# Side-chain substitutions in a minibinder for a cupin domain

The target is a cupin type-2 domain-containing protein from Candidatus Microthrix parvicella.

Target sequence: MDEHSGEIEPGTVIDMAGEVIGLSASHGEACLMAHGSGPPVRLEGHTIGLGSLTADSMPPHSGEMHPDGDEVLITVSGVIDVDLELDSGTRTVRVGPGQALVVPKGVWHLIRLVEPGQVVNITPGPRGEHRPLAPIPG

Starting binder sequence: SEVDKRLEKELEELRKTFKELGVEDAEKIINLVKENFEKFPEEFKESYLDETFRMIDRTIEEGATENLVIMLEKPWI

A model of the two together, with the target as the first chain:
Amino acid sequence: MDEHSGEIEPGTVIDMAGEVIGLSASHGEACLMAHGSGPPVRLEGHTIGLGSLTADSMPPHSGEMHPDGDEVLITVSGVIDVDLELDSGTRTVRVGPGQALVVPKGVWHLIRLVEPGQVVNITPGPRGEHRPLAPIPG
Amino acid sequence: SEVDKRLEKELEELRKTFKELGVEDAEKIINLVKENFEKFPEEFKESYLDETFRMIDRTIEEGATENLVIMLEKPWI
């Protein structure tokens, strides 16, 4: 194939360690995107990713917010805590296997690891905001 | 292509900034940006540049350039 546009051949089984699935808002079409290092690329619609979280592999930021829609986090294995910055103050919720959390549009949140595992994120785009890691004191 | 030209222009400007600031890992950071860019399907490469350089610029503004290698080496999802 001469291009890497993300078009998916019917019957392809996708390895989520290497790829992210995009679902466009305009026609509900699925495409493949890179599961790359660095800040994620989103699209108008939602992206579906699988994060494998360990103490050494947590996303390298201090929080995130999605201005274009609600995000769904699904814990497949392990356990996470999610800090939600609500108008009423920060609320922490624990999400274990088979459970999901809807992070409302515009709400800053941070995922913290309780037990290593895998989490599916269904994340709106095309915009996204992150707080960078703080400078090292010194 | 136009997006490839944009990448090279952005990287050249970044090199100048890193030289002025004395960023220790400048070439490693530059290479990570290029490697990550090349992984994306063509239709997402411009978005990658938008998001990545926005993150880099913010990190420079906050004085946290020592974190750029980690931020570019690890997935964020």

All structures and binding outcomes here are computed predictions, not measurements.

## 1. Phe44 to Glu and Glu51 to Gln

Each candidate is compared with the reference, the best design so far, initially the starting binder. In binder helix 3, Phe44 rests on target Met33 and Val41, while Glu51 only grazes target Pro39, Pro40 and Gly128. Substituting both seems, in the prediction, to help binding greatly, and this candidate becomes the reference.

Glu44 lies against target Met33 and Ala34 and hydrogen-bonds to the Ala34 backbone. Gln51 bonds to the backbone of target Pro126, and binder Ser47 to that of target Arg42. Unlike a carboxylate, glutamine's amide can donate a hydrogen bond to a carbonyl. These polar anchors may explain the gain, though neither substitution is tested alone.

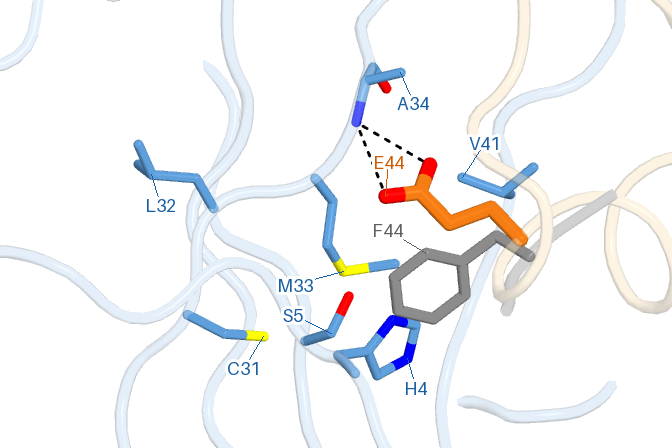
Phe44 to Glu near target Met33, Ala34 and Val41, with the old side chain gray, the new one orange and target residues blue. Here and below, any dashes link polar atoms that lie close in one sampled model; some don't hold up in repeat predictions, and the text doesn't count them.

## 2. Arg15 to Glu and Gln51 to Tyr

Binder Arg15, in helix 1, has no lasting target contact; Gln51 bonds to the target's Pro126 backbone. Compared with the reference, the pair is predicted to reduce affinity sharply.

Glu15 stays clear of the target. Tyr51 spreads across target Pro40 to Arg42 and Pro126 to Gly128, bonding to the Pro126 and Arg127 backbones, while binder Ser47 leaves target Val41. The ring may crowd this site despite its added contacts.

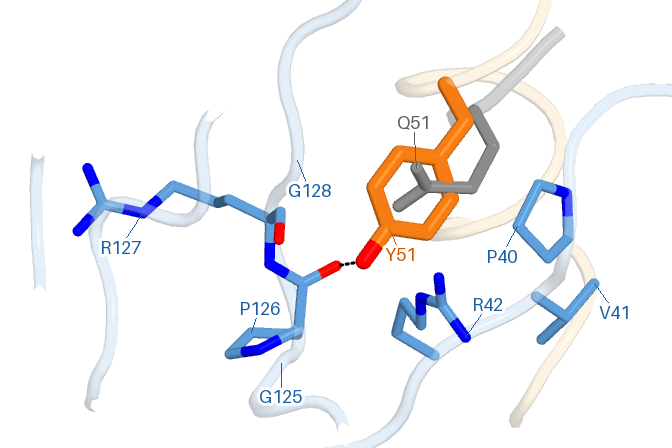
Gln51 to Tyr among target Pro40, Val41, Arg42, Pro126, Arg127 and Gly128.

## 3. Arg15 to Glu

This candidate changes only binder Arg15, away from the interface. Swapped into the reference, glutamate does not appreciably alter predicted binding and is not retained.

Glu15 makes no steady target contact either. Its neutrality points to Tyr51 as the cause of the previous loss.

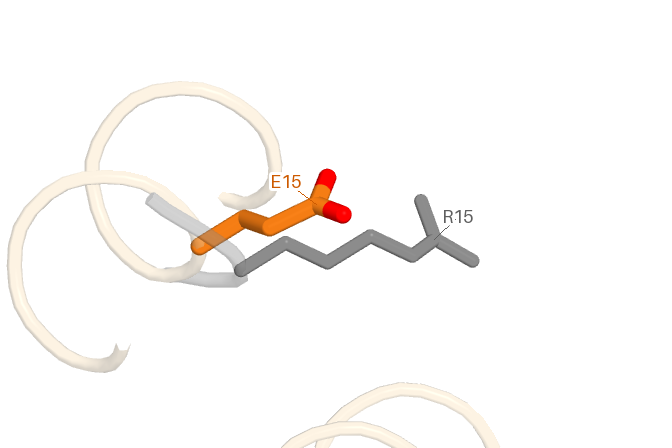
Arg15 to Glu, with no target residue close enough to draw.

## 4. Glu43 to Arg and Leu72 to Pro

Binder Glu43, in helix 3, touches target Ser5; Leu72, in helix 4, brushes target Ser37 and Gly38. Computationally, the candidate binds much less favorably than the reference.

No reliable pose emerges, so new contacts cannot be read. Proline may disrupt helix 4, but the charge reversal could also contribute.

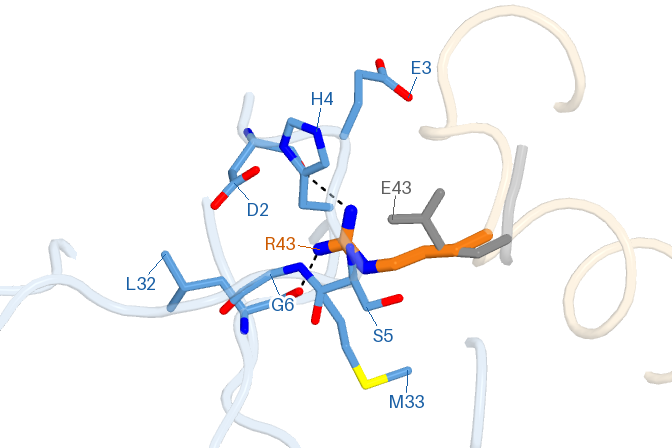
Glu43 to Arg near target Glu3, His4 and Ser5.

## 5. Ala64 to Tyr and Trp76 to Tyr

Both are binder loop residues. Ala64 touches target Pro132, and Trp76 nestles among target Gly38, Pro39, Pro40, Pro60, His61 and His130. This variant is dropped, with far weaker predicted binding.

Tyr76 keeps the same partners, and Tyr64 adds target Ala134 and Pro135, so the contacts offer little explanation. A smaller ring may fill the tryptophan's site poorly, or position 64 may not accommodate the bulk.

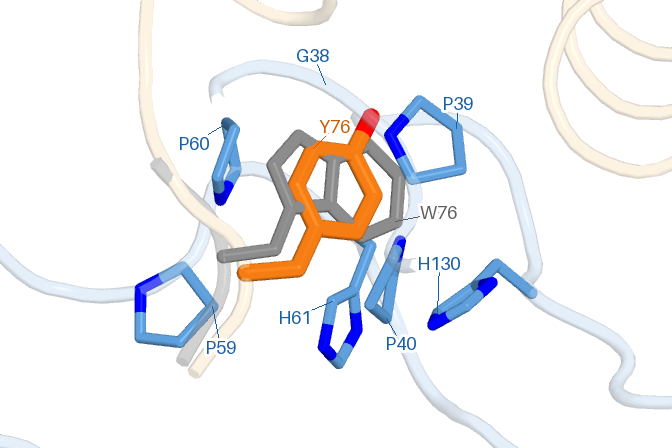
Trp76 to Tyr among target Pro39, Pro40, Pro60, His61 and His130.

## 6. Ala64 to Val

Binder Ala64, against target Pro132, now changes alone. As for this substitution, predicted binding is essentially unaffected, and alanine stays.

Val64 also reaches target Pro135, without benefit. Modest growth appears tolerated, which leaves the effect of tyrosine here unsettled.

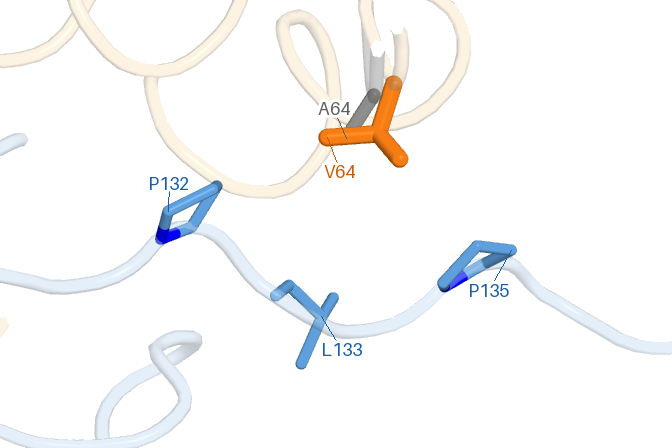
Ala64 to Val beside target Pro132, Leu133 and Pro135.

## 7. Glu43 to His and Arg58 to His

In binder helix 3, Glu43 touches target Ser5. Arg58 lies against target Trp108 and Pro132, forms a salt bridge with Glu129 and bonds to the His130 backbone. The two substitutions seem to hurt modelled binding.

His43 adds a bond to the target's Ser5 backbone, but His58 scarcely reaches Glu129 and His130. Histidine is shorter and mostly uncharged, making the lost arginine contacts a plausible cause, though not an isolated one.

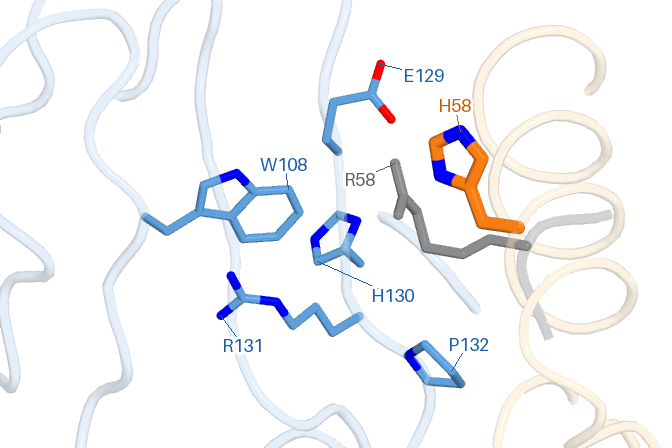
Arg58 to His near target Trp108, Glu129, His130 and Pro132.

## 8. Tyr48 to Leu and Glu66 to Val

Binder Tyr48, in helix 3, skims target Ser37 and Val41; loop residue Glu66 bonds to the target's Ile136 backbone. Relative to the reference, the pair is predicted to preserve affinity, and neither substitution is kept.

Leu48 meets target Val41 and Val66 meets target Pro135. Binder Asn36 gains hydrogen bonds to target Ser37 as binder Glu73 loses its own. The exchanges may simply balance.

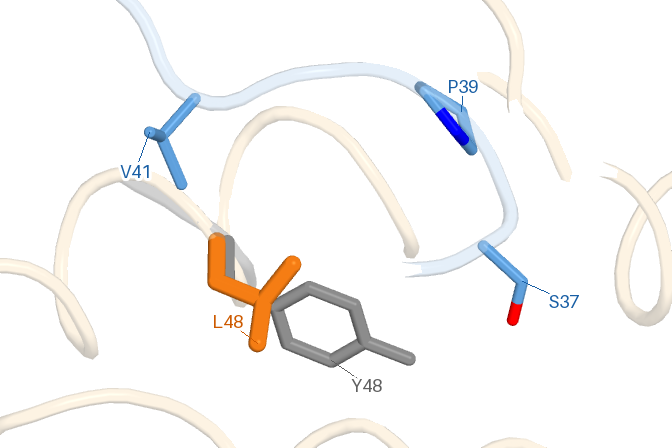
Tyr48 to Leu beside target Ser37, Pro39 and Val41.

## 9. Glu44 to Arg and Glu73 to Leu

Binder Glu44 contacts target Met33 and bonds to the Ala34 backbone; Glu73, in helix 4, bonds through its own backbone to target Ser37. Introduced into the reference, these substitutions severely impair predicted binding.

Leu73 keeps its bond, which needs no particular side chain. Arg44 touches target Met33 and Val41 but leaves Ala34, and binder Ser47 loses target Val41 and Arg42. The long, positive side chain may unsettle this patch, although Leu73 cannot be excluded.

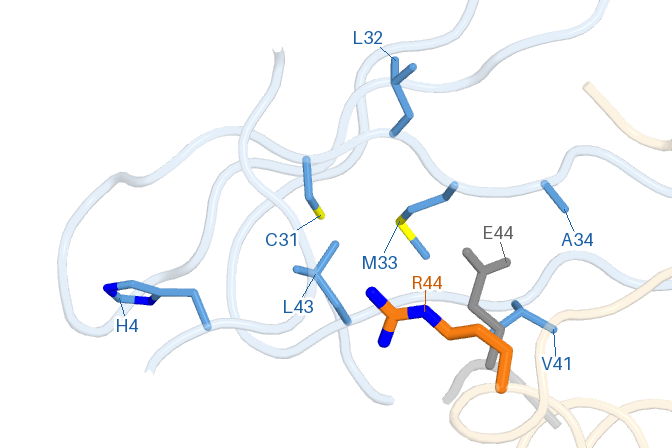
Glu44 to Arg near target Met33, Ala34 and Val41.

## 10. Met71 to Ile

Binder Met71, in helix 4, spans target Pro60 and Pro132. In the calculation, the isoleucine candidate binds less favorably than the reference.

Ile71 retains only target Pro60, and binder Asn67 loses its bond to the target's Leu133 backbone. A shorter, branched side chain probably cannot bridge the prolines as flexible methionine does.

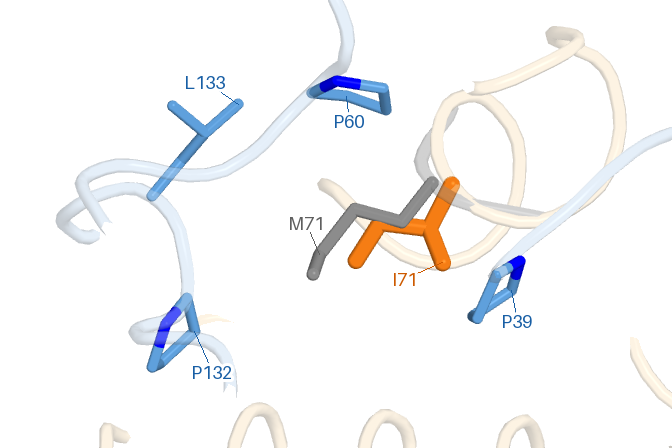
Met71 to Ile near target Pro39, Pro60, Pro132 and Leu133.

## 11. Thr59 to Ser

Binder Thr59, in helix 3, rests on target Pro132. This variant is a keeper: it is predicted to bind better and becomes the reference.

Ser59 still touches Pro132, while binder Arg58, Ile70 and Met71 gain target Arg131, Leu133 and His61, respectively. Removing a methyl group may let the surrounding side chains settle closer.

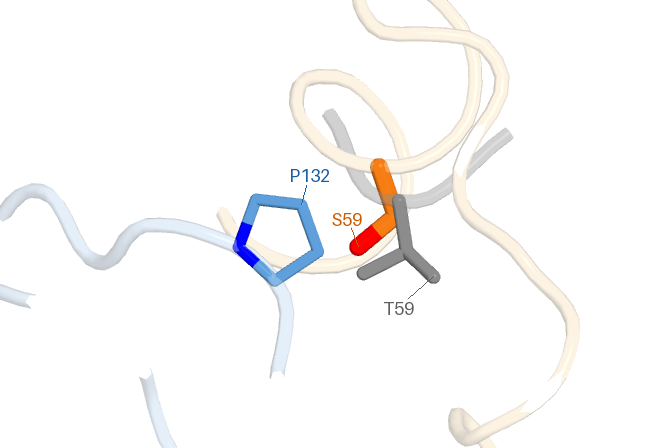
Thr59 to Ser beside target Pro132.

## 12. Asn67 to Gly

Binder loop residue Asn67 leans on target Leu133 and hydrogen-bonds to its backbone. With glycine here, predicted binding suffers.

Gly67 hardly touches Leu133, and farther away binder Gln51 loses its bond to target Pro126. Removing the side chain likely costs an anchor and loosens the loop.

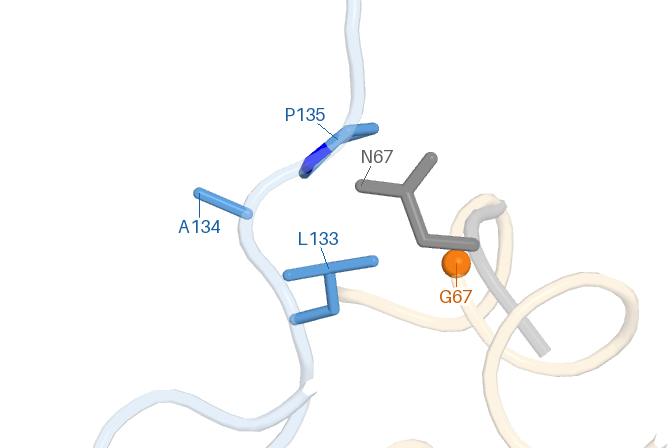
Asn67 to Gly beside target Leu133, Ala134 and Pro135.

## 13. Thr52 to Ile

Binder Thr52, in helix 3, makes only glancing contact with target Pro39. Isoleucine seems to hurt computed binding badly.

Ile52 presses on Pro39, but binder Glu44 loses target Met33, and binder Ser47 loses target Val41 and Arg42. The larger side chain may act as a wedge, shifting the helix off its other contacts.

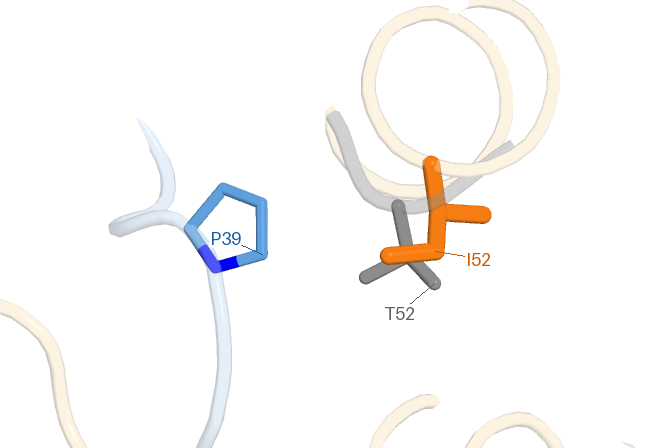
Thr52 to Ile beside target Pro39.

## 14. Asn67 to Thr

Binder Asn67, with its packing and hydrogen bond to target Leu133, is varied again. Against the reference, threonine is predicted to maintain affinity, and asparagine stays.

Thr67 preserves both interactions and adds target Pro135. Taken with glycine, this suggests that a small polar side chain suffices.

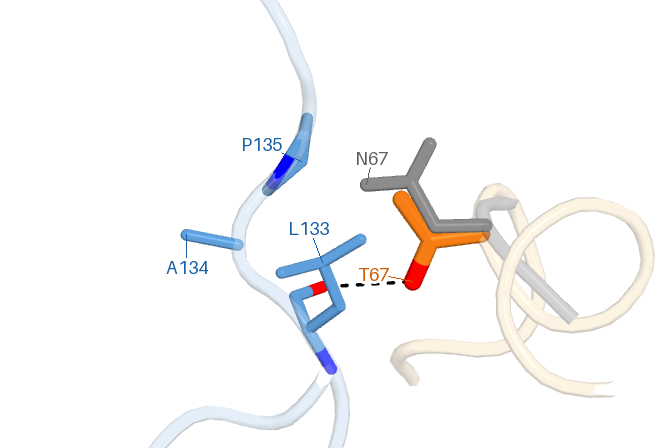
Asn67 to Thr beside target Leu133, Ala134 and Pro135.

## 15. Gln51 to Asn

Binder Gln51 reaches the backbone of target Pro126. Placed in the reference, asparagine greatly weakens predicted binding.

Asn51 has the same amide on a chain one carbon shorter, and bonds instead to the backbones of target Pro40 and Gly128. Since tyrosine also fares poorly while still bonding to Pro126, the site probably requires both reach and a slim shape.

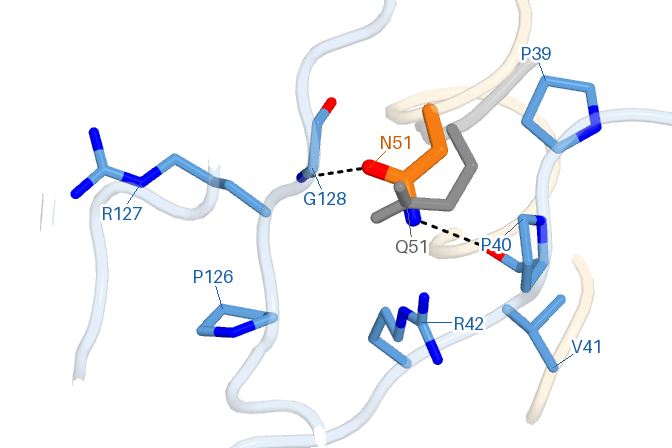
Gln51 to Asn among target Pro40, Pro126 and Gly128.

## 16. Asn36 to Gln and Asn67 to Phe

Binder Asn36, in helix 2, grazes target Ser37; Asn67 bonds to the target's Leu133 backbone. Computationally, this candidate binds far less well than the reference.

Gln36 remains marginal. Phe67 covers target Leu133, Ala134 and Pro135 without the hydrogen bond, and the contacts that binder Arg58, Ile70 and Met71 gained alongside Ser59 disappear. The bulky, nonpolar ring is the likelier cause, though it is not tested alone.

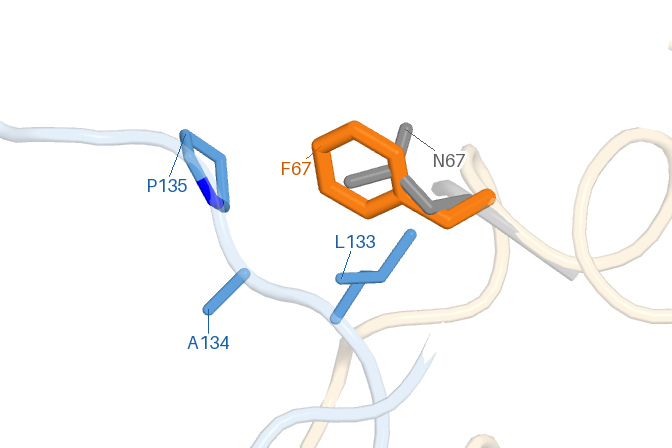
Asn67 to Phe beside target Leu133, Ala134 and Pro135.

## 17. Tyr48 to Met and Arg58 to Leu

Binder Tyr48 brushes target Ser37 and Val41. Binder Arg58 lies along target Trp108, Arg131 and Pro132 and pairs with Glu129. This variant is set aside, with weaker predicted binding.

Met48 barely reaches target Pro39, Leu58 keeps only target Pro132, and binder Glu44 loses target Met33 and Ala34. As with histidine, the missing salt bridge may matter, but a second substitution again clouds the attribution.

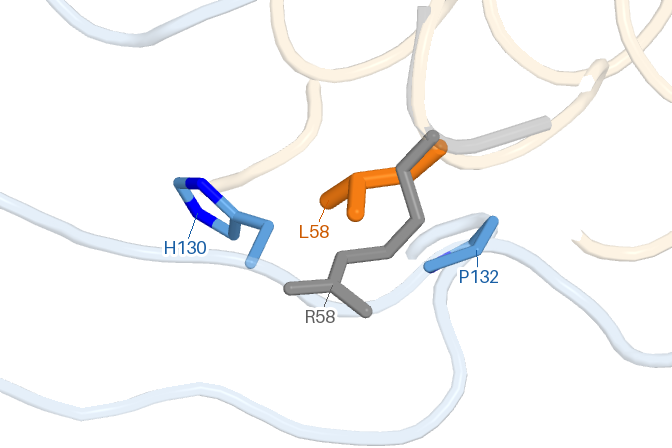
Arg58 to Leu near target His130 and Pro132, with the old binder laid onto the new pose.

## 18. Glu44 to Met and Tyr48 to Lys

Binder Glu44 touches target Met33 and Ala34 and bonds to the latter's backbone; Tyr48 skims target Ser37 and Val41. Under this pair of substitutions, predicted binding is about unchanged, and the reference stands.

Met44 keeps the packing without the bond, while Lys48 touches target Val41 and bonds to the Ser37 and Pro39 backbones. Either the Ala34 bond is dispensable or the lysine compensates.

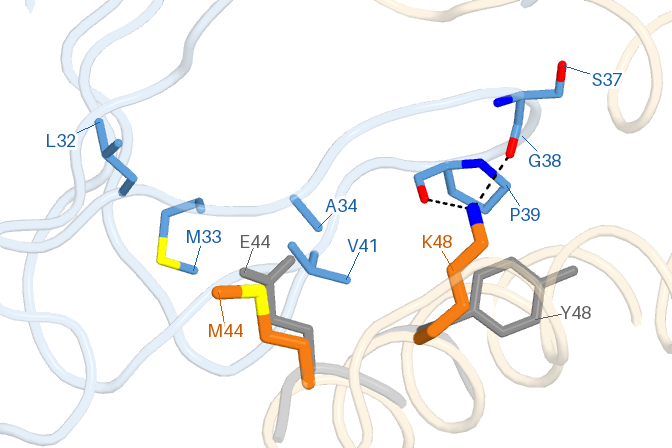
Glu44 to Met and Tyr48 to Lys near target Met33, Ala34, Ser37, Pro39 and Val41.

## The resulting design

The best design is candidate 11, carrying Phe44 to Glu, Glu51 to Gln and Thr59 to Ser. It is predicted to bind far better than the starting binder, with a confidently modelled interface.

Final binder sequence: SEVDKRLEKELEELRKTFKELGVEDAEKIINLVKENFEKFPEEEKESYLDQTFRMIDRSIEEGATENLVIMLEKPWI

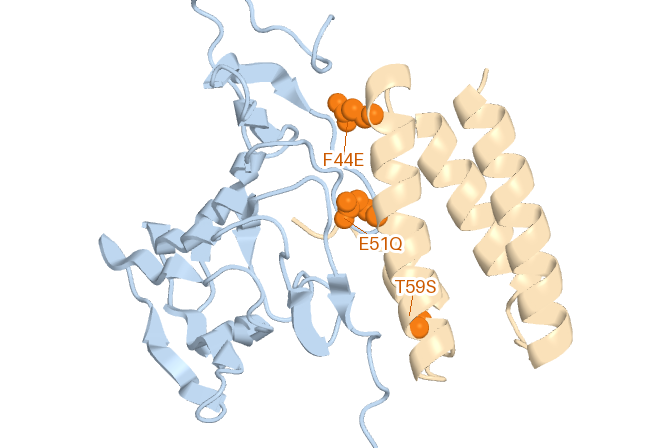
The whole final complex, with the target pale blue, the binder pale orange and side chains that differ from the start as orange spheres.

## What the target asks of a binder

The predictions favor a closely seated helix 3 with polar links to the target backbone. Binder position 51 suits glutamine, which reaches target Pro126, and Ser47 bonds to target Arg42. Position 44, against target Met33 and Ala34, accepts glutamate, or methionine when Lys48 accompanies it.

Around target Pro132, the predictions favor small serine at binder position 59, flexible methionine at 71, and asparagine or threonine at 67 to bond with target Leu133. Binder Arg58, paired with target Glu129, and binder Trp76, among the target's prolines and histidines, look worth preserving, although both were changed only alongside other residues. Binder positions 15, 48, 64 and 66 tolerate some variation.

The substitutions to avoid are tyrosine or asparagine at binder position 51, isoleucine at 52 or 71, and glycine at 67. Arginine at 44, phenylalanine at 67 and proline at 72 are suspect on less direct evidence. On this proline-rich surface, added bulk often makes new contacts while displacing existing ones, and the predictions favor fit over size.